Substitutions in a minibinder against a gammaproteobacterial transcriptional regulator

The starting design is a 66-residue minibinder whose two helices, joined by a loop, lie against a largely hydrophobic surface of a transcriptional regulator from Gammaproteobacteria. Every structure and binding effect described here is predicted by computation, not measured.

Target sequence: MAVTAGEVIMEFGMKRVLASVQAAATLNKLYDGSPVSLTAISKESKLSTSYLEQIFKKLRAGNLVISQRGPGGGYCPRGDDITVTEVITAVSKLPAHKTFEPILRALDDVRVSQLLRGDSAAP

Starting binder: MTLEETVEHLKGLVRFREREIEEAERIGYPPSDPNYLSPEIKATIEEAILLTKMLIKMIEDVIAQQ

Computed backbone of the complex, before any changes:
Amino acid sequence: MAVTAGEVIMEFGMKRVLASVQAAATLNKLYDGSPVSLTAISKESKLSTSYLEQIFKKLRAGNLVISQRGPGGGYCPRGDDITVTEVITAVSKLPAHKTFEPILRALDDVRVSQLLRGDSAAP
Amino acid sequence: MTLEETVEHLKGLVRFREREIEEAERIGYPPSDPNYLSPEIKATIEEAILLTKMLIKMIEDVIAQQ
């Protein structure tokens, strides 16, 4: 079947999006003024360290986190609150199709810091 | 806007897109019609619906833990 004009092109990983939002939220939860290691994020989020390396590479490239070099290095949140839409945009190449635009607009009102899970000591 | 209000807004977007697919399938526009719901465009809308539902669940889980 030939592709017609106006076709939508998607490079979109649903699980990558969700994991990336979870990873960014976990970083914000664990951050206490000191860089947070991927090992610590891995333990809290249950995501593998290798997967988190790929996620944080994209978040850093999108200027959504700050990396700290050297022994005991890790990640710090950017100083201002980032949005779910900023995370999605950094980790995936969504088409500019009108279907996604209202969703992304709504999620731009959701700050990653609002998605912090409560203290898990009380489960 | 609260997380609860955002969830309700996202649910509205899901319902709108679901109705959009239902109407196009009910009418059955031919491929030559500008309103034709091609399999590729339908898949795009379905992926947007799925993404939105998964994000709704994630936010609802956060609300439930507060």

On the binder's first helix, L3, T6, L10, L13 and R17 follow the target from Q114 back to K98. On the second, T44, I45 and A48 gather around target T99 and F100, while binder L51, M54 and L55 cover a nonpolar patch that includes target F12, M14, V17 and L18. This design is the first baseline.

Round 1 tries E40N+E47R+V62Y, and predicted binding strength is lower than for the baseline. In the second helix, binder E47 lies against target M10 and M14, but the arginine keeps only M10. Binder position 62 still meets target L115, and position 40 stays clear. The lost contact may matter, though the three substitutions cannot be separated.

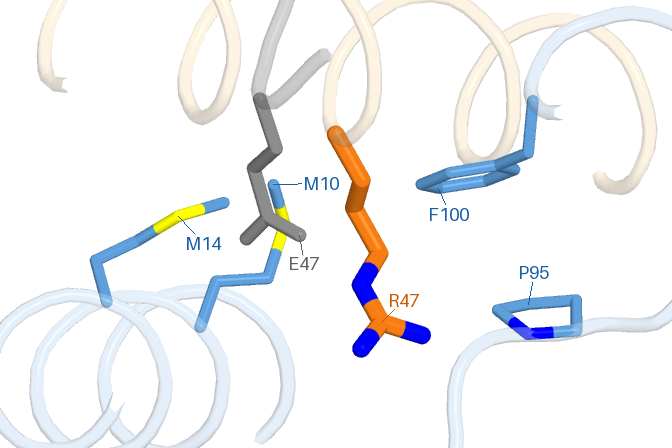
Binder E47R near target M10, M14, P95 and F100, with the old side chain gray, the new one orange and target residues blue. Here and below, any dashes link polar atoms that lie close in one sampled model; only those that persist from model to model count as bonds in the text.

Round 2 brings H9L+I41V+A48M, after which the target is expected to be bound better than by the baseline. Binder M48 gives up alanine's contact with target T99, keeps F100 and reaches F12 and I103. Binder L9 rests on target A106, which histidine only grazes, and position 41 makes no lasting contact. Fuller hydrophobic packing is the likely gain. All three are carried forward.

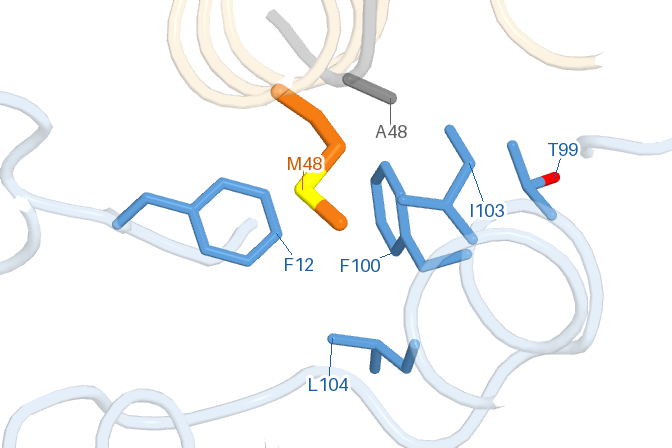
Binder A48M among target F12, T99, F100, I103 and L104.

Round 3 puts P34I+V41R+M48Y on the binder, and modelled affinity falls far below the baseline. Binder Y48 trades target F12 for T99, the pose shifts, and binder L10, R17 and T44 lose packing contacts. Positions 34 and 41 stay off the target, so a rigid ring fitting poorly at 48 is a plausible cause.

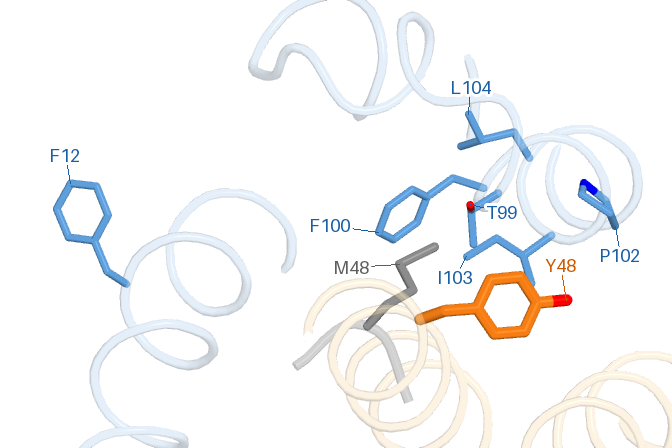
Binder M48Y with target F12, T99, F100 and I103.

In round 4, with S32N+S38N+Q65N, the predicted interaction is about preserved. The two loop positions stay away from the target. Binder position 65 loses a faint touch on target R117, and binder M48 slips off target F12, at no evident net cost. The baseline stays.

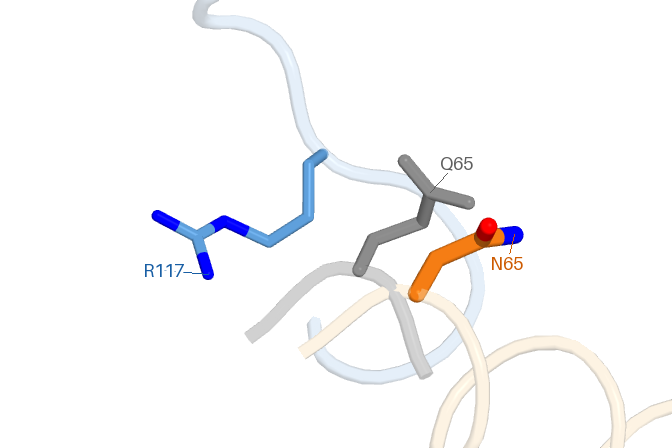
Binder Q65N beside target R117.

Round 5 tests R17H alone, and computed binding strength comes out higher than for the baseline. The histidine, in the first helix, still lies against target T99 but lacks arginine's hydrogen bond to its backbone. Binder L10 gains target I103, so the shorter side chain may let the helix settle more favorably. R17H is kept.

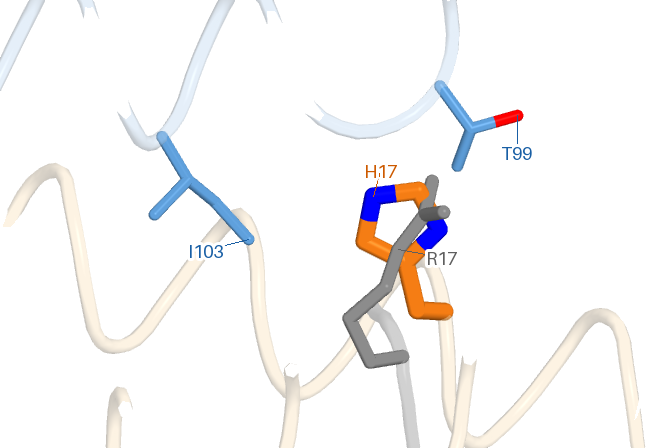
Binder R17H with target T99 and I103.

Following T6I+N35D+I45L in round 6, the target is predicted to be bound better than by the baseline. Binder D35 brings the loop into a salt bridge with target K98, and binder L45 adds target T99 to its contact with F100. Binder I6 only skims target V110, where threonine sits firmly. The pose shifts: binder E20 hydrogen-bonds to target T99, binder Y36 makes a backbone hydrogen bond to target H97, and binder E40 meets target P95. This broader hold probably explains the gain, and all three join the baseline.

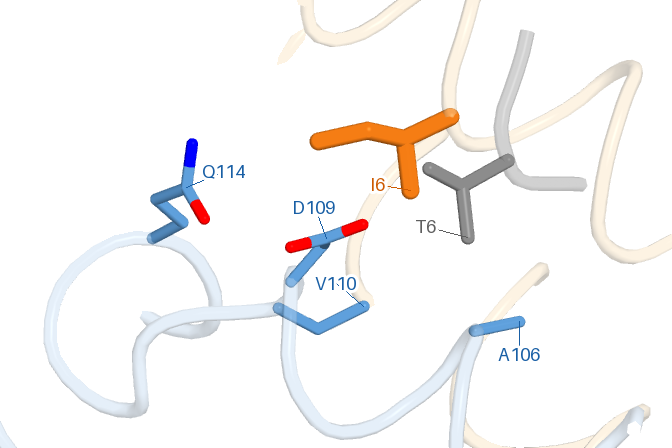
Binder T6I near target A106, D109, V110 and Q114.

Round 7 places L3E+E47D+L51A on the binder, and predicted affinity drops steeply. No reliable pose emerges. In the baseline, binder L51 nestles among target M14, V17, L18 and I88, binder E47 hydrogen-bonds to the target M14 backbone, and binder L3 meets target Q114. Shortening both 47 and 51 plausibly undermines the second helix's hold.

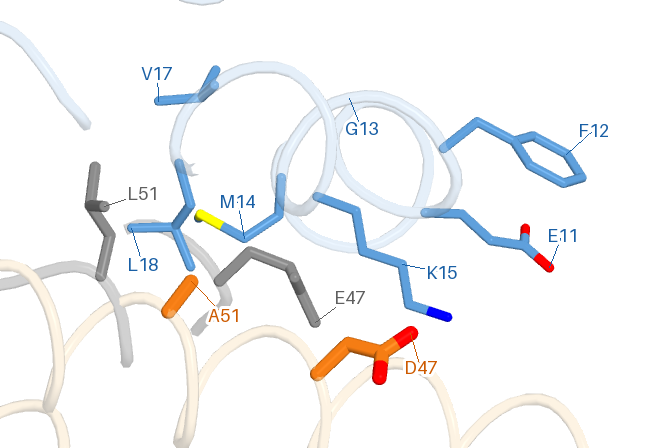
Binder L51A and E47D near target F12, M14, V17 and L18.

In round 8, with V41T+L45V+L51F, the modelled interaction is greatly weakened. Again the binder cannot be placed with confidence. Baseline V41 and L45 share target F100, so a more polar residue at 41 and a shorter one at 45 could loosen that patch, while 51 must accommodate a ring. Their separate effects are unknown.

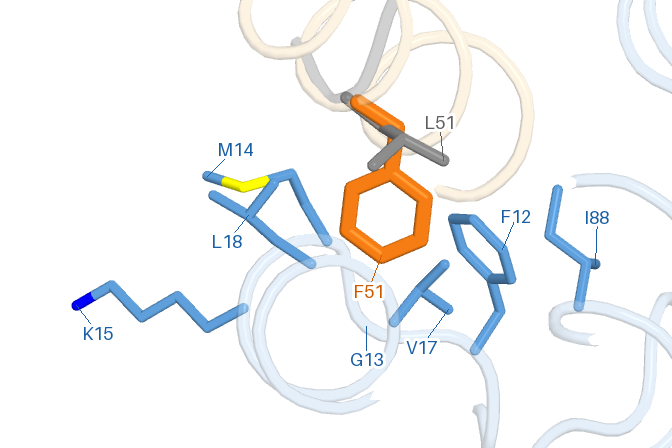
Binder L51F, with the variant laid onto the earlier pose, near target M14, V17, L18 and I88.

Round 9 tries I6Y+E20S+M54I, and binding strength is computed to be lower than for the baseline. Binder Y6 settles on target D109, and binder I54 adds target M14 to L18. However, binder S20 lacks glutamate's hydrogen bond to target T99, and binder L9 and L10 leave target A106 and L107. These first-helix losses seem to outweigh the gains.

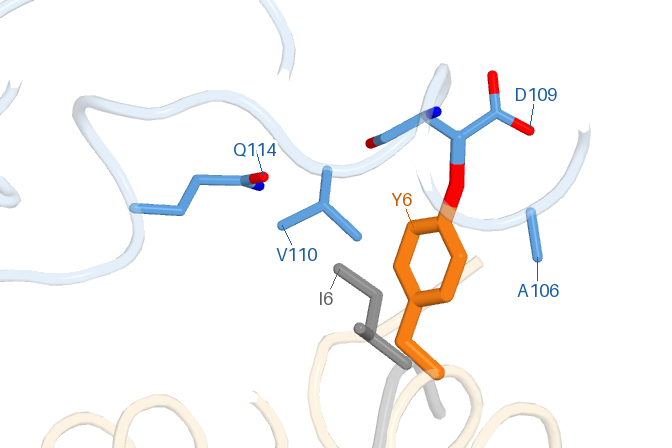
Binder I6Y with target A106, D109, V110 and Q114.

After L3F+L37V+E40R in round 10, the target is expected to be bound far worse than by the baseline. Binder positions 3 and 40 keep target Q114 and P95, but binder V37 loses a light touch on target H97, and the salt bridge to target K98 disappears. Reversing the charge at 40 may contribute, though the contacts hardly explain so large a drop.

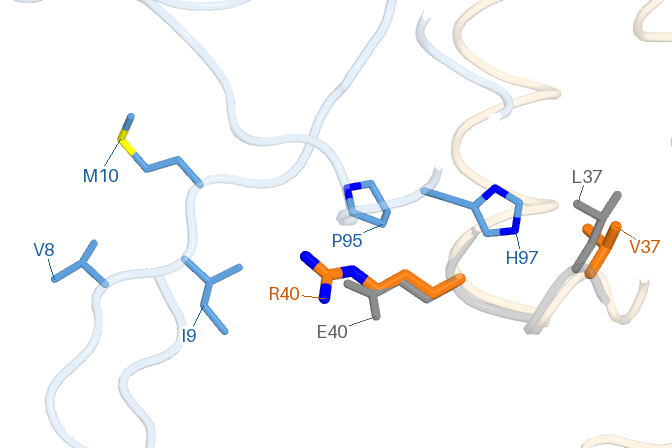
Binder E40R and L37V near target M10, P95 and H97.

Round 11 makes the single substitution E20A, and predicted affinity decreases sharply relative to the baseline. Alanine cannot form the hydrogen bond that binder E20 makes to target T99. With nothing else substituted, this suggests that the long polar side chain is an important anchor for the first helix.

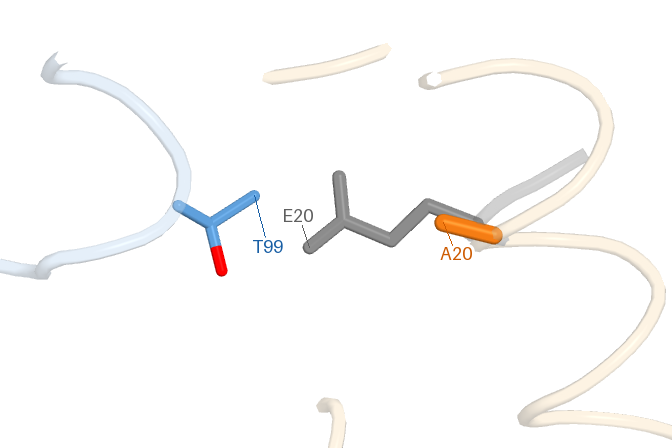
Binder E20A beside target T99.

In round 12, with L37F, the computed interaction is essentially unchanged. The binder's loop leucine just brushes target H97, whereas phenylalanine lies against both H97 and T99. The added contact brings no clear benefit, and L37 stays.

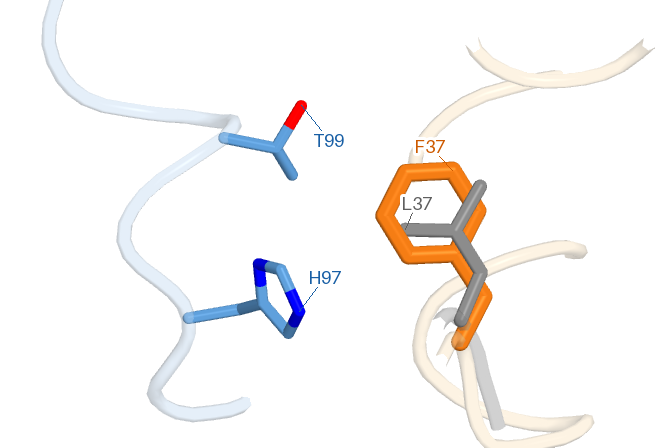
Binder L37F with target H97 and T99.

Round 13 tries H17A+E20K+L51F, and predicted binding strength is about level with the baseline. Binder F51 keeps leucine's partners and adds target F12, V21 and V84. Binder K20 leans on target T99 without the hydrogen bond, A17 loses a slight contact there, and binder F16 gains target T99 and P102. New packing may offset the missing bond and the contacts lost by binder L10, T52 and M58. The baseline is retained.

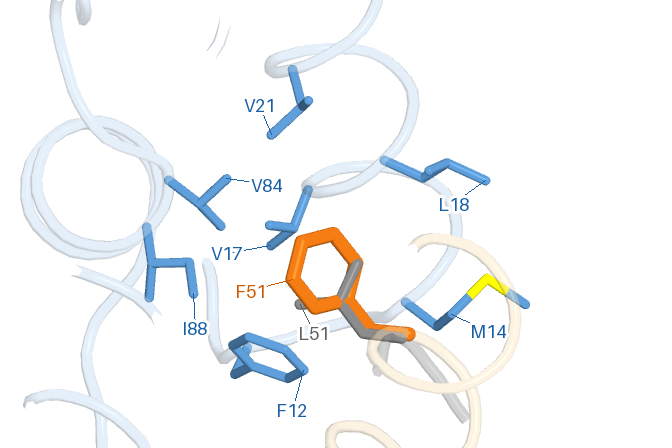
Binder L51F among target F12, M14, V17, L18, V21, V84 and I88.

Following H17R+V41I+M48A in round 14, the target is predicted to be bound much worse than by the baseline. Binder R17 regains its bond to the target T99 backbone, but binder A48 reaches only target F100 in place of F12, L94 and I103. Binder I41 loses valine's contacts with target P95, H97 and F100. The pose shifts and the polar links of binder E20, D35 and Y36 vanish, suggesting that they depend on one or more of the replaced residues.

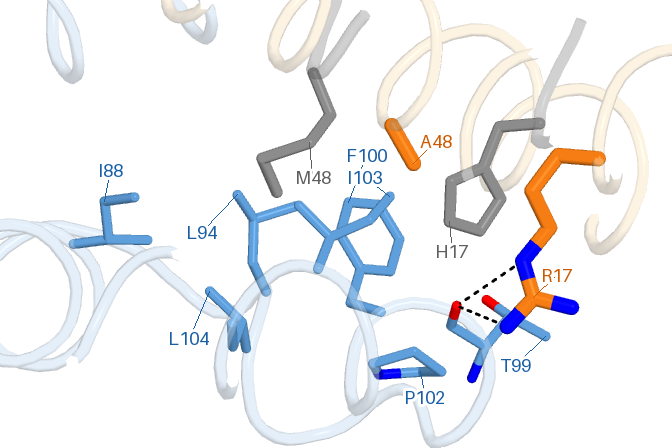
Binder M48A and H17R near target L94, T99, F100 and I103.

Round 15 puts T44I+L51F+L55F on the binder, and modelled affinity is greatly reduced. Binder position 44 leaves target F12, P95 and F100 for V8 and H97. Both rings find hydrophobic partners, including target I88, but in a shifted pose where binder L9, L10 and E20 lose target A106, L107 and T99. Extra bulk on the second helix may displace the first.

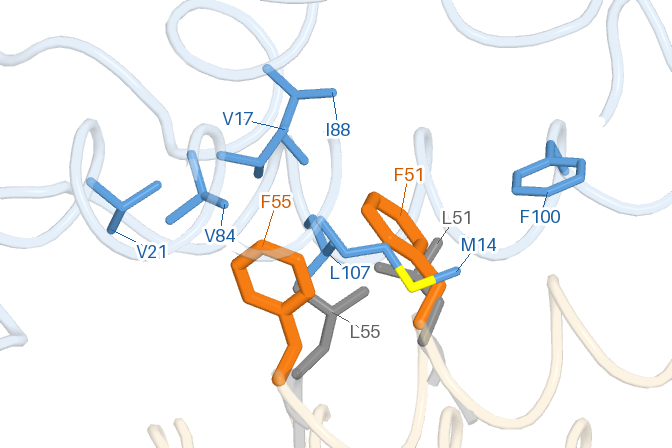
Binder L51F and L55F, with the old binder laid onto the new pose, near target M14, V17, I88, F100 and L107.

In round 16, with D35E, the predicted interaction holds about steady. The longer binder side chain loses the salt bridge to target K98, and binder L13 leaves target I103. The bridge therefore appears to contribute little by itself. D35 remains in the baseline.

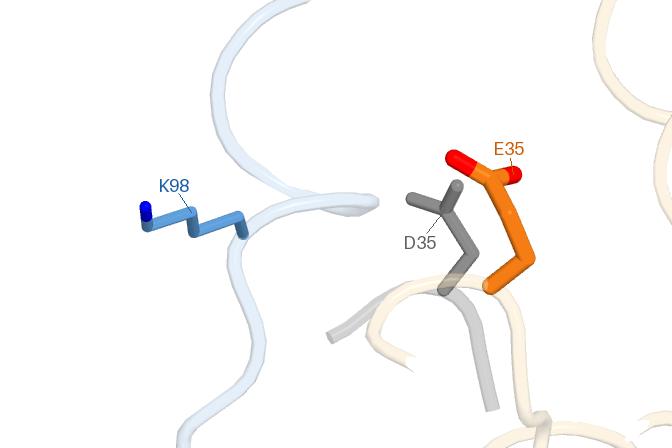
Binder D35E beside target K98.

Round 17 tries L13N+D35P+M54Y, and computed binding strength is lower than for the baseline. Binder N13 and Y54 still meet target I103 and L18, while binder P35 loses the salt bridge and binder T52 leaves target I103. Since the bridge looks dispensable, likelier causes are a polar amide against a nonpolar surface, a loop constrained by proline, or the bulkier tyrosine.

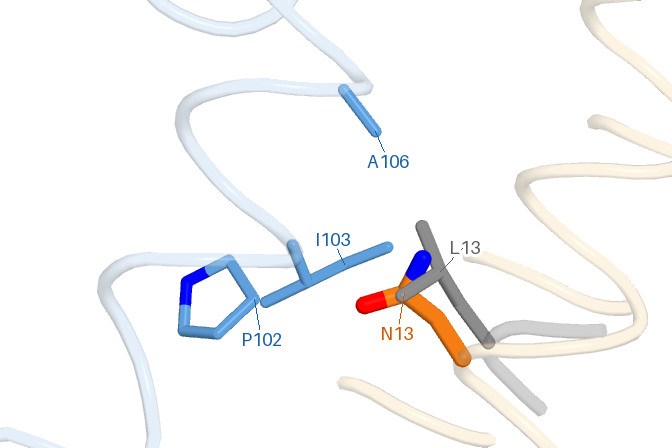
Binder L13N with target P102, I103 and A106.

The best design is the baseline from round 6, carrying T6I+H9L+R17H+N35D+I41V+I45L+A48M. It is predicted to bind far better than the start, with a confidently modelled interface.

Final binder: MTLEEIVELLKGLVRFHEREIEEAERIGYPPSDPDYLSPEVKATLEEMILLTKMLIKMIEDVIAQQ

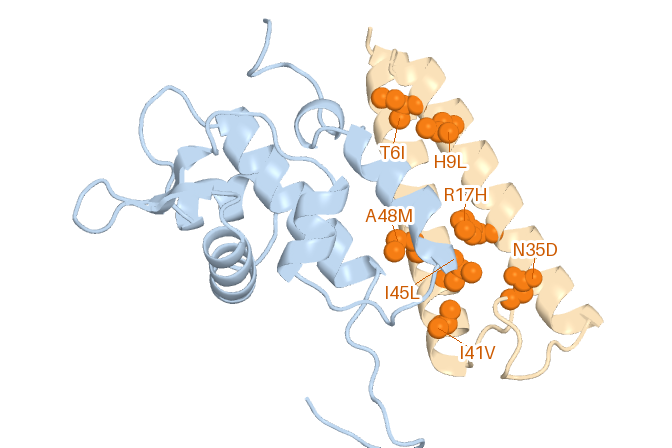
The whole final complex, with the target pale blue, the binder pale orange and side chains that differ from the start as orange spheres.

For this target, the predictions favor a hydrophobic face built mostly from aliphatic side chains. Binder M48 reaches target F12, L94 and I103, binder L51 fills the patch around target V17 and I88, and binder V41 and L45 flank target F100. Binder leucines 9, 10 and 13 cover target A106, L107 and I103. These preferences are inferred from contacts and combined substitutions. Single substitutions support two choices beside target T99: histidine over arginine at binder position 17, and hydrogen-bonding glutamate over alanine at 20.

The predictions disfavor combinations that put alanine at binder position 48 or 51, tyrosine at 48, or asparagine at 13. Phenylalanine at 51 is tolerated in one setting, but not alongside the other second-helix substitutions tried. In the loop, neither the salt bridge at 35 nor a ring at 37 adds much, so the favored design keeps its helical packing and its hold on target T99 ahead of extra peripheral contacts.